# Mutations in a nanobody designed against a UPF0235 protein

The nanobody covered a surface made mostly of β-strands on UPF0235 protein SAMN02745702_02688 from Desulfovibrionaceae, where a phenylalanine and a methionine lay among polar and charged side chains. All structures and effects on binding were computed, and none was tested experimentally.

Target sequence: MPLPEYAKQHDSEHWTLDVWVQPGAKKSQVEGLHDGCLKIRLMAPAVENKANKALVAFIAKELSLKKNKVQIFRGEKNRRKTVMVEAGAEPSWPV

Starting nanobody: QVQLQESGGGLVQPGGSLRLSCAASGTTLKGSFLGWYRQAPGKERELVASISDGNSTSYAESVEGRFTISRDNVKNTLYLQMNSLKPEDTAMYYCRDFDRDSWGQGTQVTVSS

Numbering is sequential along each chain rather than by an antibody scheme, and residues belong to the binder unless labelled as the target's. At the start, F33 (CDR1) and F98 (CDR3) both lay against target F73 and M84, CDR2 met target Q71, R74 and E76, and framework residues reached target D11 and H14. Each variant was built on and compared with the running best, initially the starting nanobody.

1. S32T/F98L was predicted to be a far worse binder. S32 had made no steady contact, whereas the F98 ring had rested against target H10, F73 and M84. The variant could not be placed reliably on the target, so its contacts offered no explanation, and it was discarded.

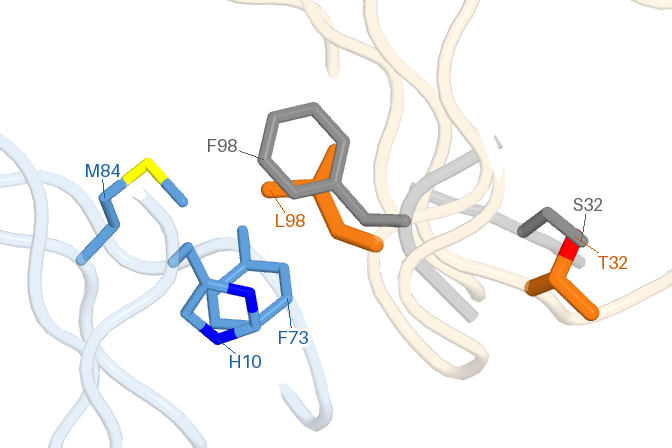
F98L and S32T near target H10, F73 and M84, with old side chains in gray, new ones in orange and target residues in blue. Dashes in these pictures mark polar contacts in a single prediction; some don't hold up in repeat predictions, and the text doesn't count them.

2. In silico, D53E/F98L was expected to lower affinity greatly. D53 in CDR2 had lain against target R74, close to the like charge of target E76. Glutamate kept that charge, while leucine removed the ring at position 98. No dependable binding mode emerged, and the starting design remained the running best.

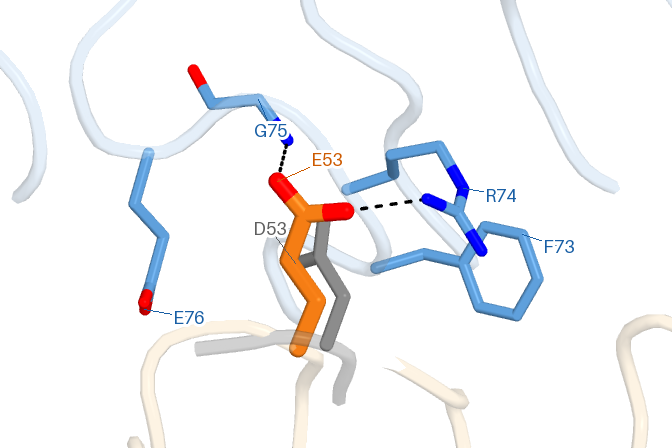
D53E beside target F73, R74, G75 and E76.

3. For F33I/S56P/F98L, the prediction was a large gain in affinity. The binder shifted: F33 had contacted target Q71, F73 and M84, but I33 met target F73 and R74. P56 traded the serine's hydrogen bond to target E76 for packing against target F73. L98 lost target F73 and M84, kept target H10 and formed a backbone hydrogen bond to target K8. Elsewhere, S50 settled against target F73, S52 hydrogen-bonded to that residue's backbone, and the T57 backbone bonded to target Q71. The new arrangement may explain why F98L was tolerated here, unlike in variants 1 and 2. All three mutations were carried forward.

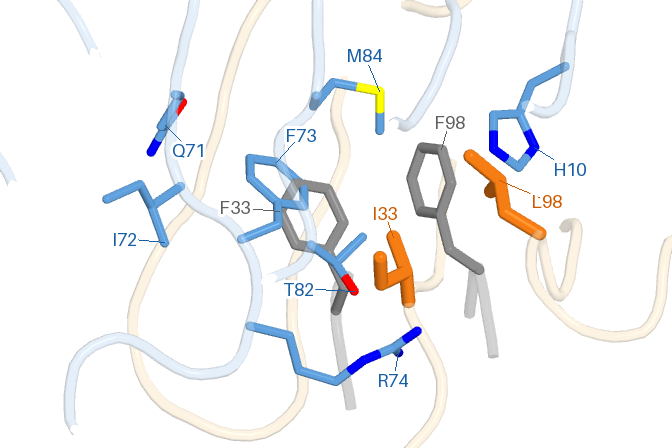
F33I and F98L among target H10, Q71, F73, R74 and M84.

4. P56W/T57Y was modelled as a worse binder. W56 kept the contact with target F73 and added packing and a hydrogen bond to target E76, while Y57 preserved the backbone bond to target Q71. These contacts did not account for the decline, and neither mutation was kept.

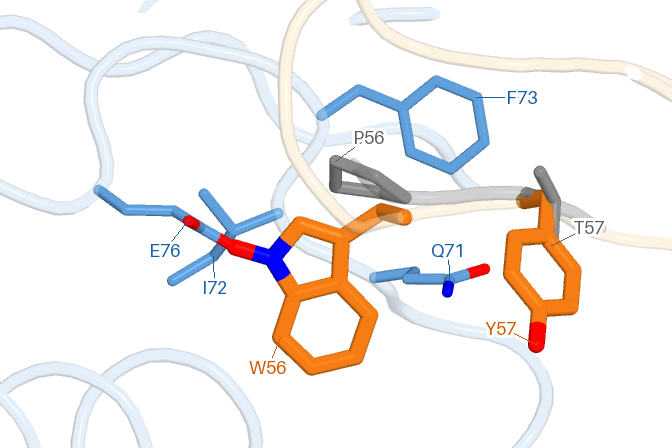
P56W and T57Y with target Q71, I72, F73 and E76.

5. In silico, S50R/L98V/D99Y lowered affinity sharply. No reliable complex was obtained. Tyrosine could not replace the salt bridge from D99 to target R74, and arginine may have been too large for the place of S50 beside target F73. The running best was unchanged.

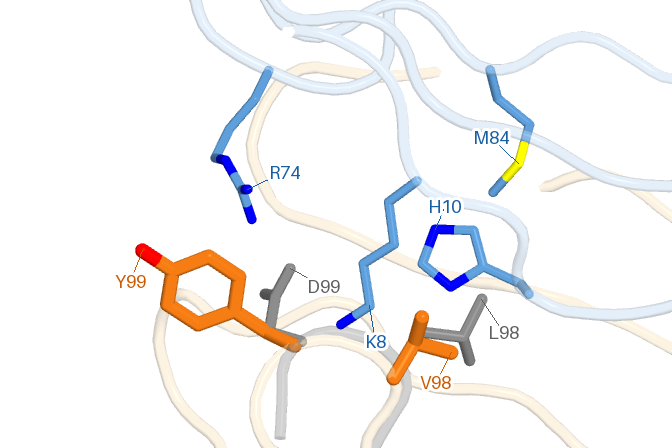
D99Y and L98V overlaid on the earlier design's pose, with target K8, H10, R74 and M84.

6. With S52P/S58A, predicted affinity weakened greatly. Both serines had touched target F73, and S52 had hydrogen-bonded to its backbone. Proline cannot donate such a bond and may have distorted CDR2, although the variant's placement was too uncertain to show this. It was set aside.

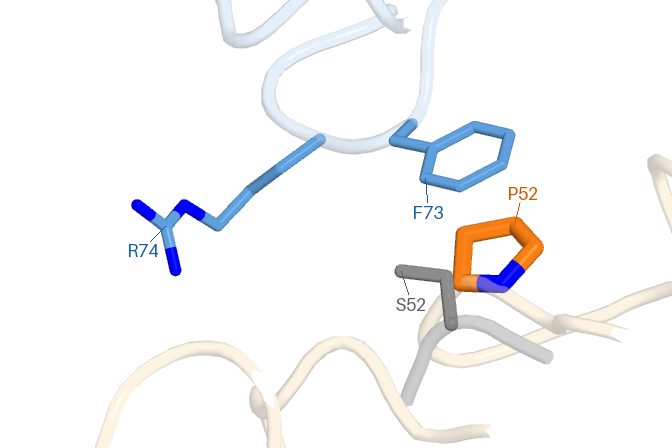
S52P next to target F73 and R74.

7. S52G/D53E was predicted to be a better binder. G52 gave up the serine's hydrogen bond and only grazed target F73. However, where D53 had lacked a steady contact, E53 formed a backbone-to-backbone hydrogen bond with target F73, lay along target R74 and bonded to the backbone of target G75. I33 also reached target T82. Y37 left target D11 to bond with the backbone of target H10, which R96 released, and the L47 backbone bonded to target D11. Glycine's flexibility may have let CDR2 meet the target strand more closely, but neither mutation was tested alone. This became the running best.

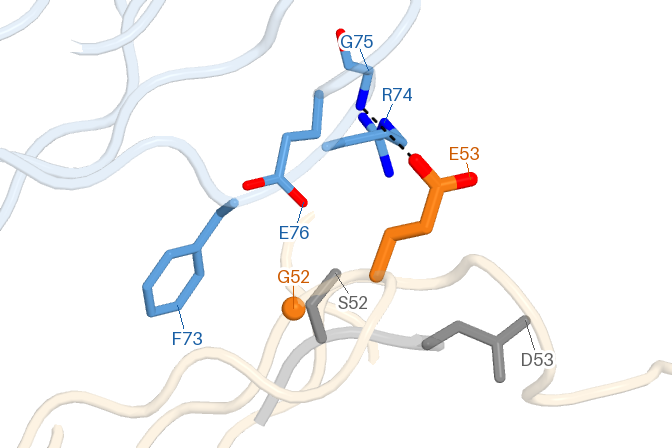
D53E and S52G along target F73, R74, G75 and E76.

8. In silico, I51E/L98Y was expected to reduce affinity substantially. Position 51 still only brushed target F73, while Y98 kept target H10 and added target M84. Y37 and R96 returned to their earlier hydrogen bonds, and L47 lost its bond to target D11. That rearrangement, or a charge at a position that usually faces the nanobody core, may have been costly. Both mutations were dropped.

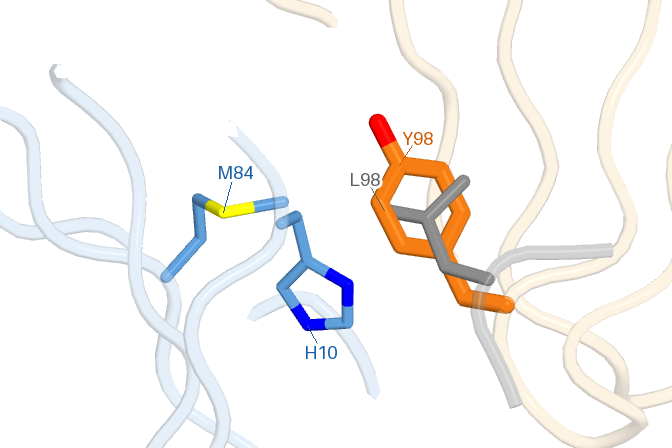
L98Y with target H10 and M84.

9. For L98R/D99E, the prediction was much weaker affinity. L98 had rested on target H10, and D99 had formed salt bridges with target K8 and R74. The variant found no well-defined position and was not kept. Arginine may have been unwelcome near those basic residues, or the longer glutamate may have misaligned the bridges.

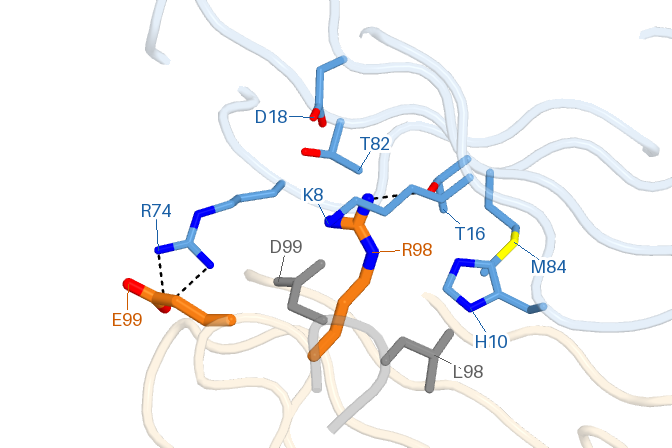
L98R and D99E near target K8, H10, D18, R74 and M84.

10. I33L/L98P was computed to be a far worse binder. I33 had fitted against target F73, R74 and T82, and L98 against target H10. Leucine changed the branching at position 33 and proline may have bent CDR3, but the new contacts could not be established. The running best stood.

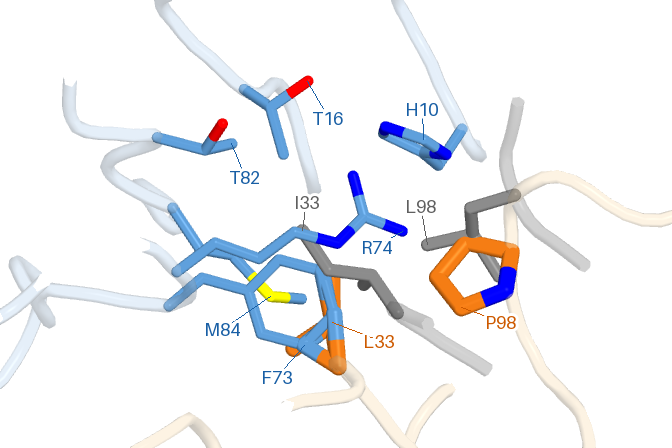
I33L and L98P with target H10, F73, R74 and T82.

11. In silico, I33L/L98V lowered affinity greatly. L33 still met target F73, R74 and T82, and V98 touched target H10 while adding a backbone bond to target K8. The Y37 hydrogen bond moved from the backbone of target H10 to its side chain. Such small differences did not explain so large a loss, and the variant was discarded.

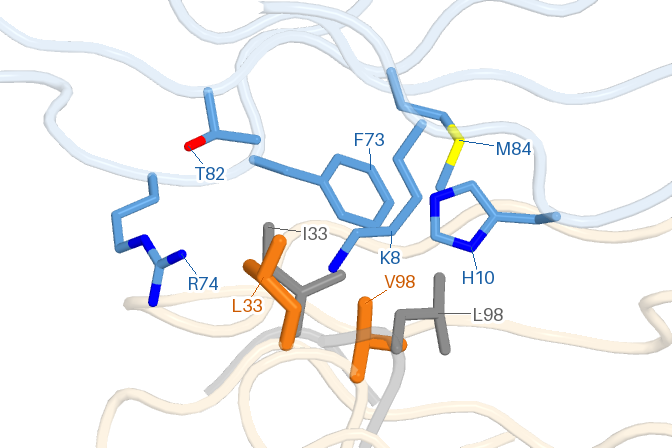
I33L and L98V with target K8, H10, F73, R74 and T82.

12. With I33G/I51H/G52A, predicted affinity fell steeply. I51 and G52 had made only marginal contact with target F73, whereas I33G deleted a side chain spanning target F73, R74 and T82. Lost packing or a less flexible CDR2 could have contributed, but no trustworthy complex was available to tell. None of these mutations was retained.

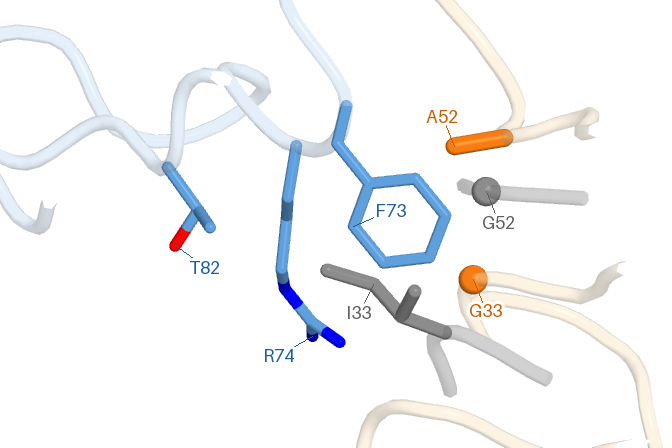
I33G and G52A beside target F73, R74 and T82.

13. S32V/D101G was modelled as a better binder. Position 32 only skimmed target R74 before and after, and position 101 had no steady contact in either form, so direct contacts did not explain the gain. An indirect effect on the shape of CDR1 or CDR3 was possible. Both mutations joined the running best.

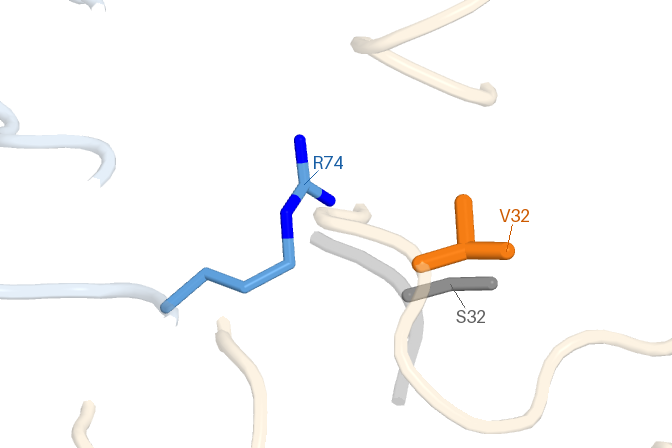
S32V near target R74.

14. In silico, G52E/E53M/S58F was expected to cut affinity severely. G52 and S58 had bordered target F73, and E53 had engaged target F73, R74 and G75. Larger residues may have crowded the target's ring, and methionine lacks glutamate's polar tip. The variant had no reliable placement and was dropped.

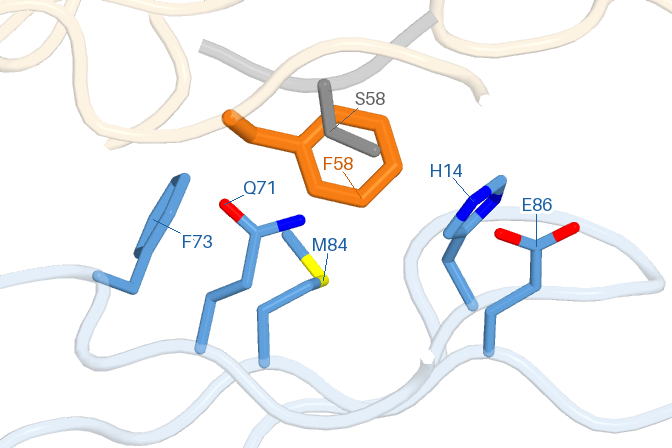
S58F among target H14, Q71, F73, M84 and E86.

15. For G52F/P56M/L98S, the prediction was a large loss of affinity. The mutations added bulk where G52 and P56 had adjoined target F73, and removed the leucine that had covered target H10. Either change could have disturbed the fit, but the binding mode was unresolved. The running best was retained.

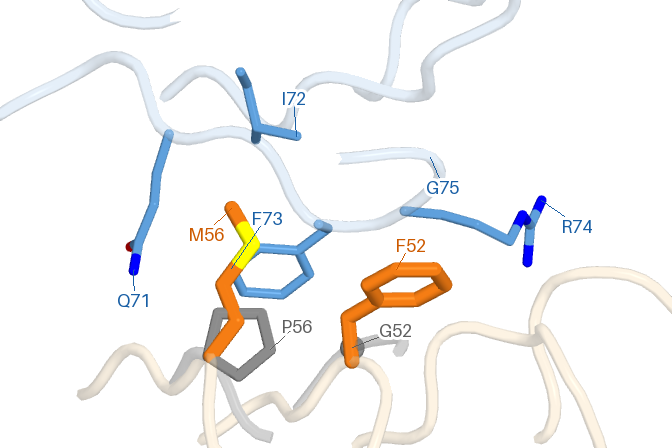
P56M and G52F overlaid on the earlier design's pose, with target Q71 through G75.

16. I33L/S58E/L98Q was predicted to be a much poorer binder. Besides reshaping position 33, it put a charge where S58 had met target F73 and an amide where L98 had met target H10. Polar groups may have suited those rings poorly, though no credible complex confirmed this. It was not carried forward.

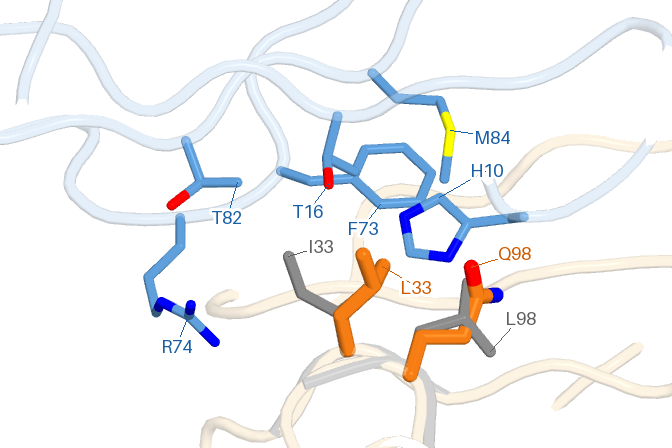
I33L and L98Q overlaid on the earlier design's pose, with target H10, F73, R74 and T82.

17. In silico, P56Y/L98H lowered affinity by a wide margin. Y56 kept target F73, added target I72 and E76, and hydrogen-bonded to the latter. H98 stayed against target H10, which gained a bond from R96 but lost its backbone bond with Y37. As in variant 4, an aromatic residue at position 56 added contacts in a design that fared worse, so proline's rigidity may have mattered, though neither variant isolated it. Both mutations were discarded.

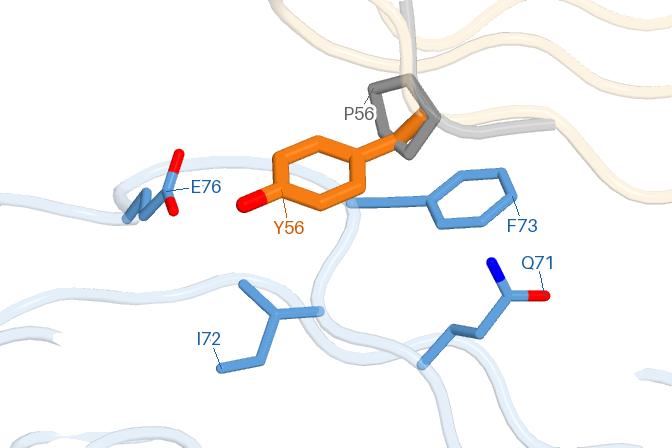
P56Y with target Q71, I72, F73 and E76.

The best design overall was variant 13, which carried S32V/F33I/S52G/D53E/S56P/F98L/D101G. It was predicted to bind far better than the starting nanobody, and its interface was modelled with confidence.

Final nanobody: QVQLQESGGGLVQPGGSLRLSCAASGTTLKGVILGWYRQAPGKERELVASIGEGNPTSYAESVEGRFTISRDNVKNTLYLQMNSLKPEDTAMYYCRDLDRGSWGQGTQVTVSS

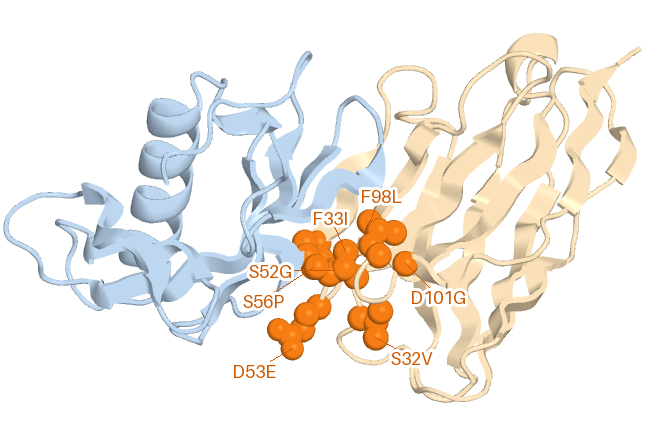
The final complex, with the target in pale blue, the binder in pale orange and side chains that differ from the start as orange spheres.

The predictions favored compact side chains around target F73: I33, which also reached target R74 and T82, together with S50, P56 and S58. They favored glycine at position 52 paired with E53, whose backbone bonded to the target strand. Target R74 was also held by the G31 backbone and a salt bridge from the acidic D99, whose backbone bonded to target K8. The aliphatic L98 and aromatic Y37 covered target H10, while L47 met target D11 and H14. V32 and G101 were favored as a pair despite little or no contact.

Because mutations always came in combination, the features to avoid were inferred from whole variants. The predictions disfavored bulky or charged replacements at positions 50, 51, 52 and 58, proline at 52, large side chains at 56, and every tested replacement of I33, L98 or D99, even conservative ones. Compact packing and backbone hydrogen bonds appeared to suit this surface better than larger side chains that touched more of it.